Q: Which surface of the target, bacterial anthranilate synthase, does this 73-residue minibinder cover?

The target sequence is: MTKLFMLDNLDSFTYNLVDEFQCLGFEPSVYRNTLSADFIFSKMLEHTQKTSEPVLLVLSPGPGEPNKAGCLMALIKMCAGRIPMLGICLGHQALIEHYGGLVDRAEEIVHGKASSITHSGCGAFENIQNPLPVARYHSLIGKDIPKSLDVIAQYNGMCMAISKDEDAVLAFQFHPESILTTFGATLLAQSIQHLLTLAPSLNNKVTGE

The starting binder is: QIRFADLTPAEFVEFGYEEFKKAGVFTKDPDDLSPEEKFILRLVVRKLVRRRKNGRAPRLMRYLIEEAREILQ

The two are predicted to dock like this:
Amino acid sequence: MTKLFMLDNLDSFTYNLVDEFQCLGFEPSVYRNTLSADFIFSKMLEHTQKTSEPVLLVLSPGPGEPNKAGCLMALIKMCAGRIPMLGICLGHQALIEHYGGLVDRAEEIVHGKASSITHSGCGAFENIQNPLPVARYHSLIGKDIPKSLDVIAQYNGMCMAISKDEDAVLAFQFHPESILTTFGATLLAQSIQHLLTLAPSLNNKVTGE
Amino acid sequence: QIRFADLTPAEFVEFGYEEFKKAGVFTKDPDDLSPEEKFILRLVVRKLVRRRKNGRAPRLMRYLIEEAREILQ
């Protein structure tokens, strides 16, 4: 069974995300972003070394900017190209920033609004309704998306999802765990499966640093 | 303590409404709820019903109330 590690960025709704993963049959190990990135990374490596189980890191929603969210950016830097990652809301923004994009204020600040996104219909989105009603709770958005990231969903010109298969990275600006997101549990299950199909290629790209 | 495994769907709707009222999310009688309020209640109840037998529903309810508050504000 894949072991999920979750970085909790102090989100009011983190349990909703944990509950969705538990219903999918996972038991996430949750670490607050107030811990060091080295500590959390060492726990993921320890699990990999002691078991044959694949590891996947989930980056939770949270308040504020990615670079002020405790160890969030440092942990991404340690994991990129090494550990599959799924980013939600703040996690999406942090991944965009890591790969050279900009995180800035959205034109509309949203506090729990259903929006119909258009998506690629591929990978994690395969066989999912398109357009898809999803929940948005954000005041920040990723902009100037680097060409190294694939934009796989959008709403009104805003990036709503990115992927980078080379690094086994997938992220959503919206909240699949929300009651307002149609097919949210299916999307989470397919996201984990998609990232796991990419995980073996990461083992061939480990750097010595 | 409420045993969520023993509730019918209709009892879940009543329970959900009363919990939302206690929390101040609803201030109207059931027949006076807006279409949005009725929709949100239905979504919350559906999620709780799916989890009624695994022991997670009581804890989840507290978080769903907070989500509903944010959506409806």

A: Its second and third helices cover an acidic stretch of target helix, neighbouring strand residues, and a loop offering both hydrophobic side chains and backbone hydrogen-bonding partners. All structures and outcomes here come from computation, not measurement. Each candidate is compared with the template, the best design so far.

Q: Binder I40, in helix 2, only grazes target I179 and L180. Does I40F strengthen the binder's hold?

A: No, predicted binding gets weaker. No reliable bound structure emerges, so it is only a guess that the ring fits poorly against this loop.

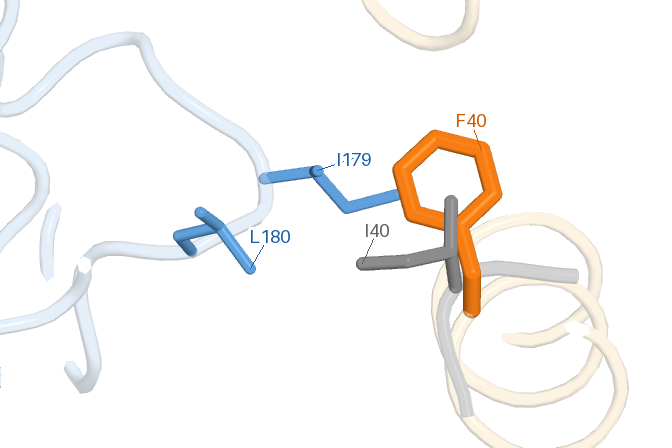
I40F beside target I179 and L180, with the old side chain gray, the new one orange and target residues blue. In every panel, a dashed line is a polar contact in that particular model; the discussion ignores those that don't recur across predictions.

Q: In binder helix 3, P58 has no lasting contact, Y63 rests on target Y15, and E70 on target F13, H111 and Y137. Does P58E+Y63L+E70F reduce affinity?

A: No, predicted affinity stays about the same, and so the template stands. E58 remains unengaged, L63 meets target Y15 and N16, and F70 keeps the same partners. Binder R51 and L60 lose their packing against target D19, perhaps offsetting any gain.

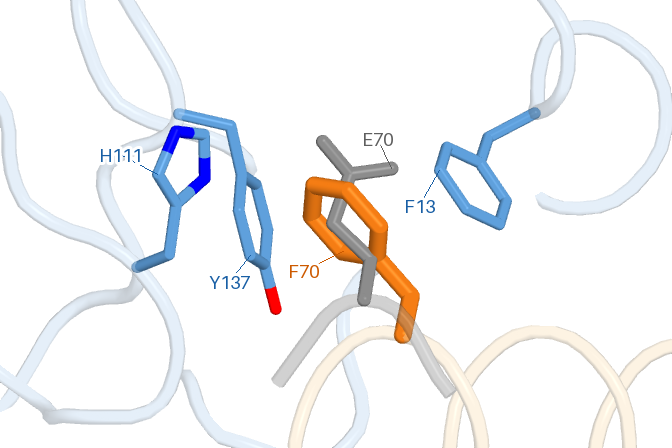
E70F with target F13, H111 and Y137.

Q: Binder R56, in helix 3, leans on target Q22, and E70 on those same target rings. Would R56A+E70D be a stronger or weaker candidate?

A: Weaker, the prediction suggests, with no dependable placement. Both side chains shorten and may fall short of their partners, but their effects cannot be separated.

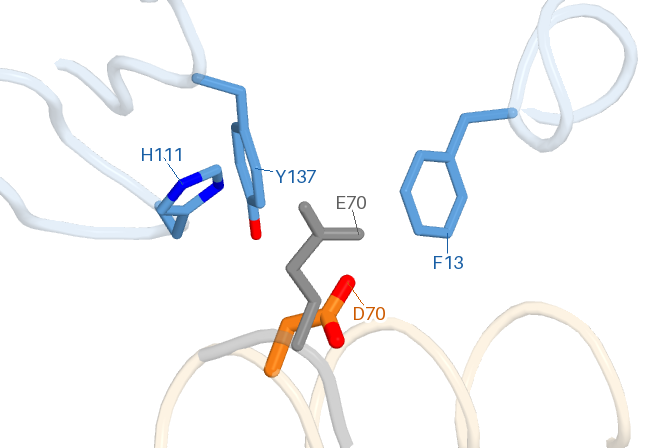
E70D with target F13, H111 and Y137.

Q: In binder helix 3, L60 touches target D19, and E66 brushes target F13. Binder E67 hydrogen-bonds to target N16, Y137, S178 and the I179 backbone. Does L60I+E66Q+E67W favour or disfavour binding?

A: It strongly disfavours predicted binding, leaving the new contacts uncertain. Tryptophan probably cannot reproduce the carboxylate's hydrogen-bond network, though the other mutations may contribute.

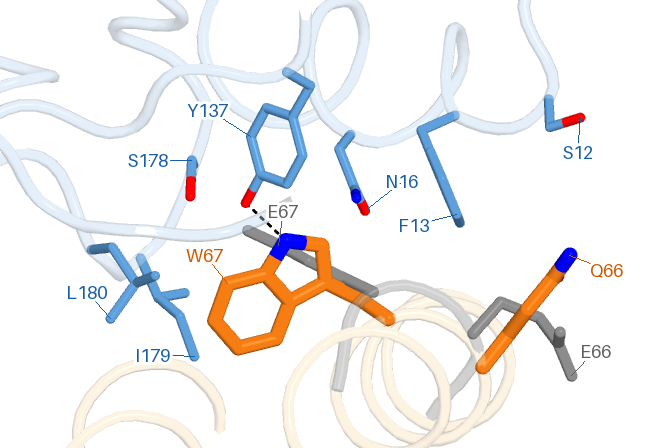
E67W and E66Q near target F13, N16, Y137, S178 and I179.

Q: Binder I40 skims the target loop, while R51, also in helix 2, forms salt bridges with target D19 and E20 and touches C23. With I40F+R51Y, does the binder become less sticky?

A: Yes, far less sticky in the prediction, with no trustworthy arrangement. The drop exceeds that of I40F alone, suggesting that neutral tyrosine is a poor replacement for a positive charge beside these acids.

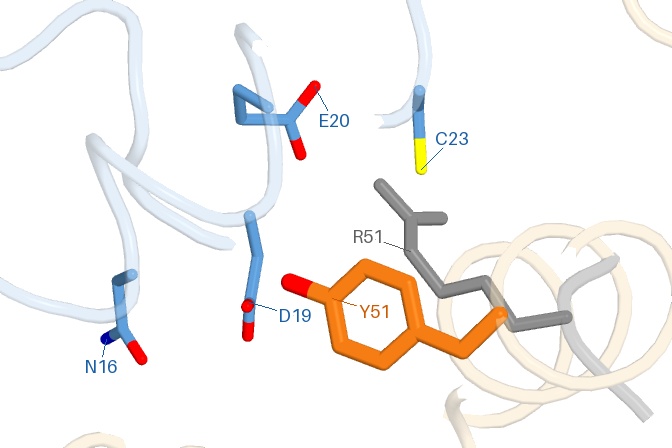
R51Y with target N16, D19, E20 and C23.

Q: Binder L43, in helix 2, sits against target I179, and binder R56 against target Q22. Does L43F+R56V gain or lose affinity?

A: It loses a great deal of predicted affinity, and its position is unresolved. A rigid ring may fit the loop badly, or valine may miss Q22. Neither mutation is isolated.

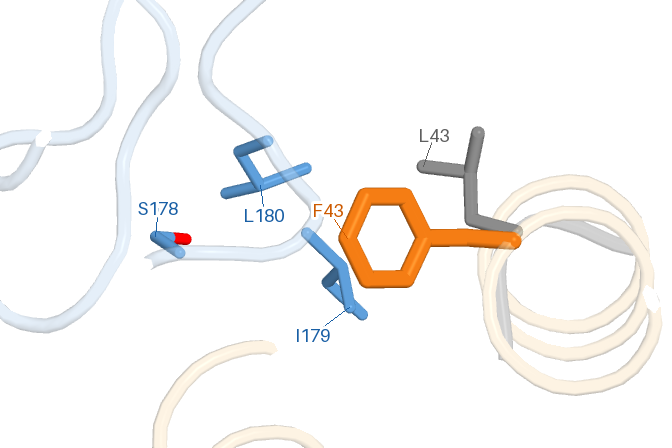
L43F overlaid on the template's pose, beside target S178, I179 and L180.

Q: Does L43R, replacing that same leucine against target I179, strengthen the hold?

A: Yes, it strengthens predicted binding and becomes the template. R43 still lies against target I179 and adds hydrogen bonds to the backbone of I179 and T181. Binder I40, V44 and L64 also settle against I179. Arginine's flexible stem seems to preserve leucine's packing while its polar tip anchors the loop.

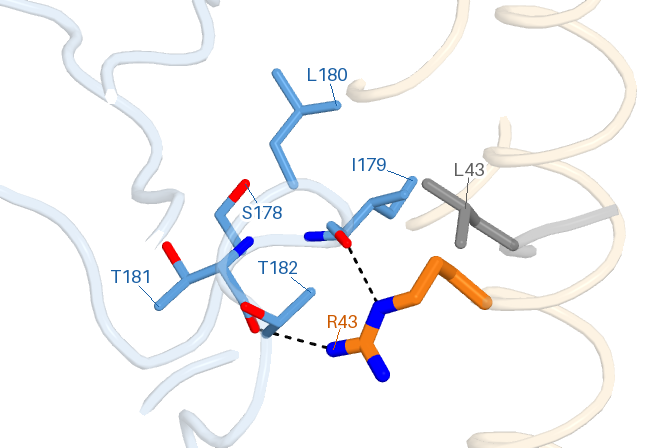
L43R with target S178, I179, L180, T181 and T182.

Q: Binder K28, in a loop, has no regular partner, and E70 now rests only on target Y137. Does K28A+E70F reduce affinity?

A: No, computed affinity is essentially unchanged, and neither mutation is kept. A28 stays unengaged, while F70 touches target H111 as well as Y137. That extra contact apparently adds little here.

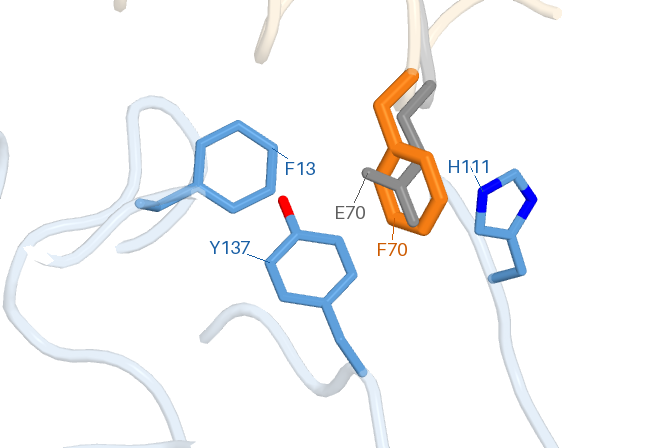
E70F near target F13, H111 and Y137.

Q: Binder I40 now nestles against target I179. Would I40R be a stronger or weaker candidate?

A: Much weaker, by prediction, with no credible bound structure. Since phenylalanine also fares poorly here, the position may need a compact hydrophobic side chain.

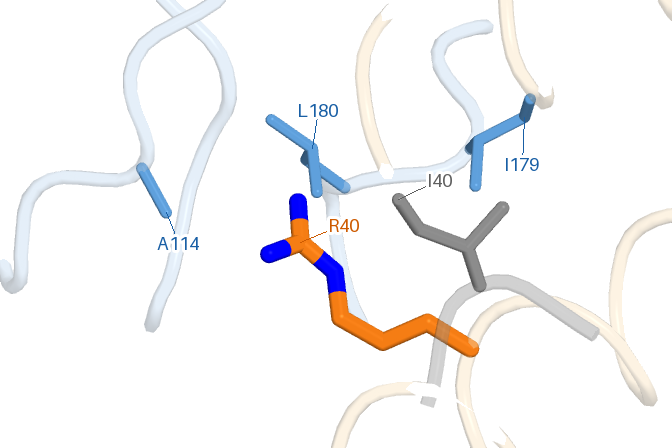
I40R overlaid on the template's pose, near target A114, I179 and L180.

Q: Binder K47, in helix 2, forms a salt bridge with target E20 and a hydrogen bond to the target's E177 backbone. Does K47Y favour or disfavour binding?

A: It heavily disfavours modelled binding, and the binder cannot be placed reliably. Lysine's charged tip links the target's helix and loop, something a neutral ring probably cannot do.

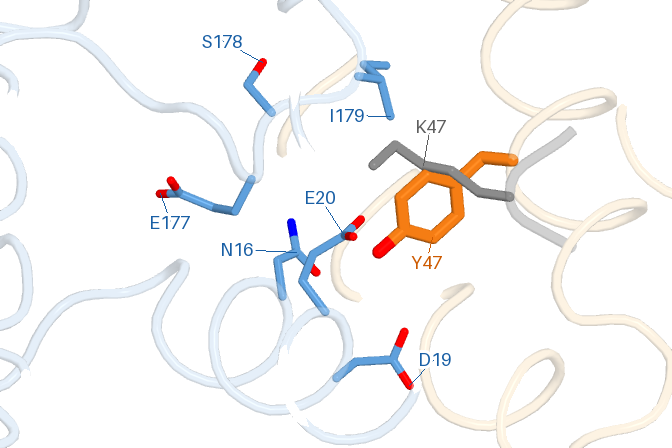
K47Y near target D19, E20, E177 and I179.

Q: Binder E18, in helix 1, makes no stable contact, while Y63 touches target Y15 and E70 touches target Y137. With E18R+Y63L+E70F, does the binder become less sticky?

A: No, it is predicted to be stickier, and all three mutations enter the template. L63 contacts target Y15 and N16. F70 lies against target F13, H111 and Y137, with a backbone hydrogen bond to H111. Binder R59 loses its packing with target Y15, and binder E67 with target Y137.

Phenylalanine plausibly suits this cluster of rings, yet the earlier candidates containing it show no gain. R18 finds no partner, though its charge might help at a distance. The contacts do not settle which mutation matters.

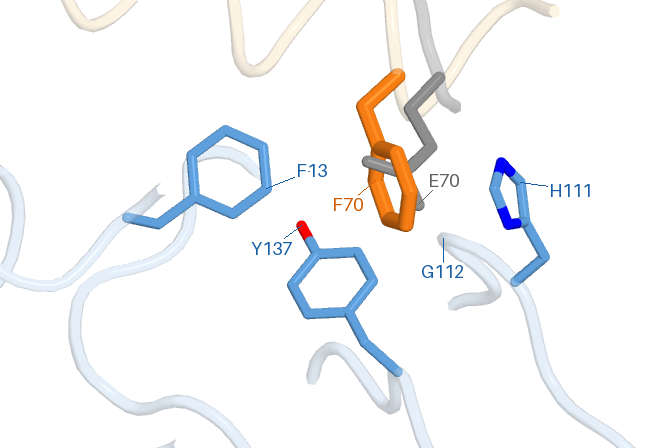
E70F with target F13, H111, G112 and Y137.

Q: Binder K22, in helix 1, has no consistent target contact. Does K22R gain or lose affinity?

A: Neither; expected affinity is about the same, and the template stays. R22 also lacks a partner and keeps the charge, which likely explains it.

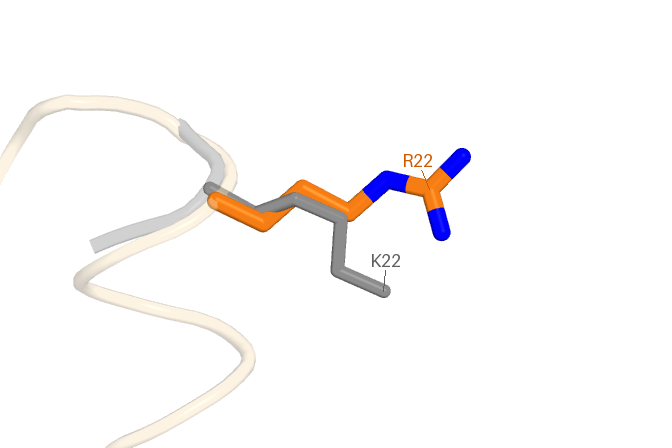
K22R, with no target residue close enough to draw.

Q: Binder N54, in helix 2, has no lasting contact, and E66 just brushes target F13. Does N54Q+E66P strengthen the hold?

A: Yes, modelled binding strengthens, and both mutations are carried forward. Q54 hydrogen-bonds to the backbone of target C23, probably thanks to its extra reach. P66 still only brushes F13, while binder L63 trades packing against target N16 for a backbone hydrogen bond. Proline usually strains a helix and might reshape this one, but neither mutation can take sole credit.

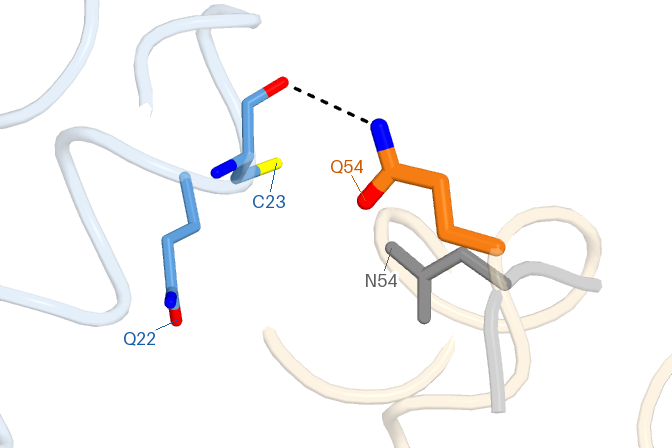
N54Q with target Q22 and C23.

Q: Binder R43 rests on target I179 and hydrogen-bonds to the I179 and T181 backbone, and now also to target T182. Does R43L reduce affinity?

A: Yes, it reduces predicted affinity, so arginine stays. L43 retains only the packing. Binder V44 also loses target I179, K47 its bond to target E177, and L60 its contact with target D19. This supports the idea that arginine's hydrogen bonds help seat the wider interface.

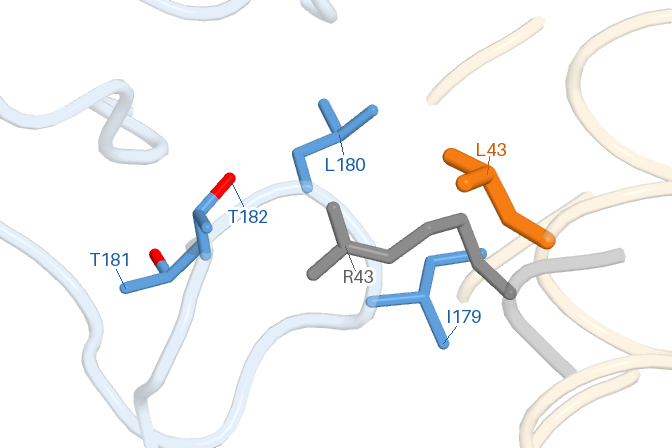
R43L with target I179, L180, T181 and T182.

Q: Binder L64, in helix 3, presses against target I179. Does L64F favour or disfavour binding?

A: It disfavours predicted binding. F64 merely skims target N16, D19 and I179. Its neighbours rearrange: binder K47 swaps its bond to target E177 for contact with I179, while binder R51 and L63 pack against D19 in place of L60. The ring seems to fit this space less snugly than leucine.

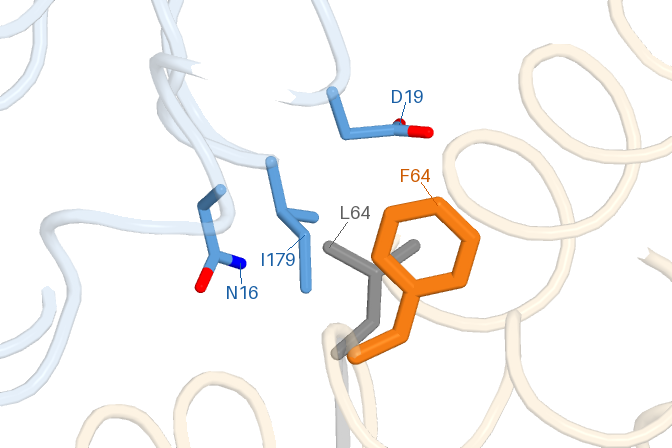
L64F with target N16, D19 and I179.

Q: Binder K47 links target E20 and E177, R51 pairs with target D19 and E20, and Q54 bonds to the target's C23 backbone. With K47M+R51K+Q54L, does the binder become less sticky?

A: Yes, it is expected to be far less sticky. M47 and L54 make only packing contacts, with target I179 and C23 respectively. K51 keeps target E20 and C23 but loses D19. Elsewhere, packing shifts and binder E67 loses its hydrogen bond to target N16. The combined loss of salt bridges and hydrogen bonds is the likely cause.

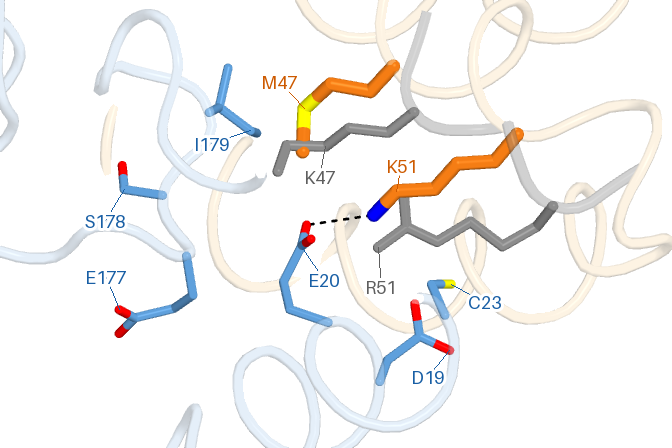
R51K and K47M near target D19, E20, C23, E177 and I179.

Q: Binder G16, in helix 1, and K28 lack regular partners, while F39, in helix 2, rests on target L180. Does G16A+K28A+F39E gain or lose affinity?

A: Neither; computed affinity is roughly unchanged, and the template is retained. None of the new residues holds a target contact, and binder R43 loses its bond to the target's T181 backbone. The L180 contact may be dispensable, unless the alanines compensate.

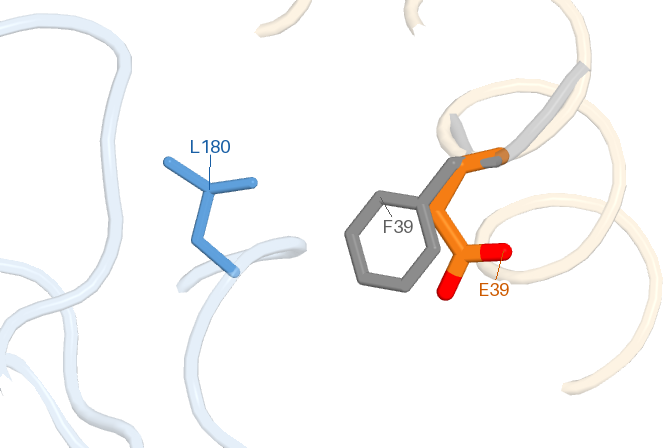
F39E with target L180.

Q: Which design is best overall?

A: The one carrying E18R+L43R+N54Q+Y63L+E66P+E70F. It is predicted to bind far better than the starting binder, and its interface is modelled with confidence.

Its sequence is: QIRFADLTPAEFVEFGYREFKKAGVFTKDPDDLSPEEKFILRRVVRKLVRRRKQGRAPRLMRLLIPEARFILQ

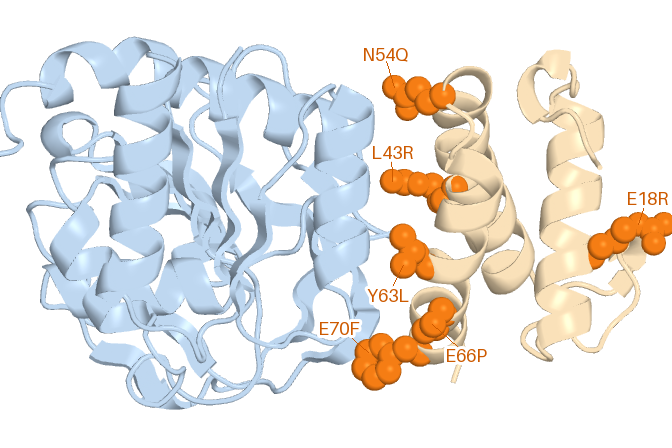
The final complex, with the target pale blue, the binder pale orange and side chains that differ from the start as orange spheres.

Q: What does this target want from a binder?

A: The predictions favour aliphatic side chains around target I179, supplied by binder I40, V44, L64 and I71, together with an arginine at binder position 43 that both packs against the loop and hydrogen-bonds to it. They favour positive charges at binder positions 47 and 51, facing the acidic patch of target D19 and E20, and probably the hydrogen-bonding glutamate at 67. Binder Q54, L63 and F70 suit the best design, although their support comes only from combined mutations.

The predictions discourage aromatic rings at binder positions 40, 47 and 64, and probably 51, as well as arginine at 40. Rings at 43 and 67 are suspect on less direct evidence, as is trading the binder's salt bridges and hydrogen bonds for hydrophobic contact alone.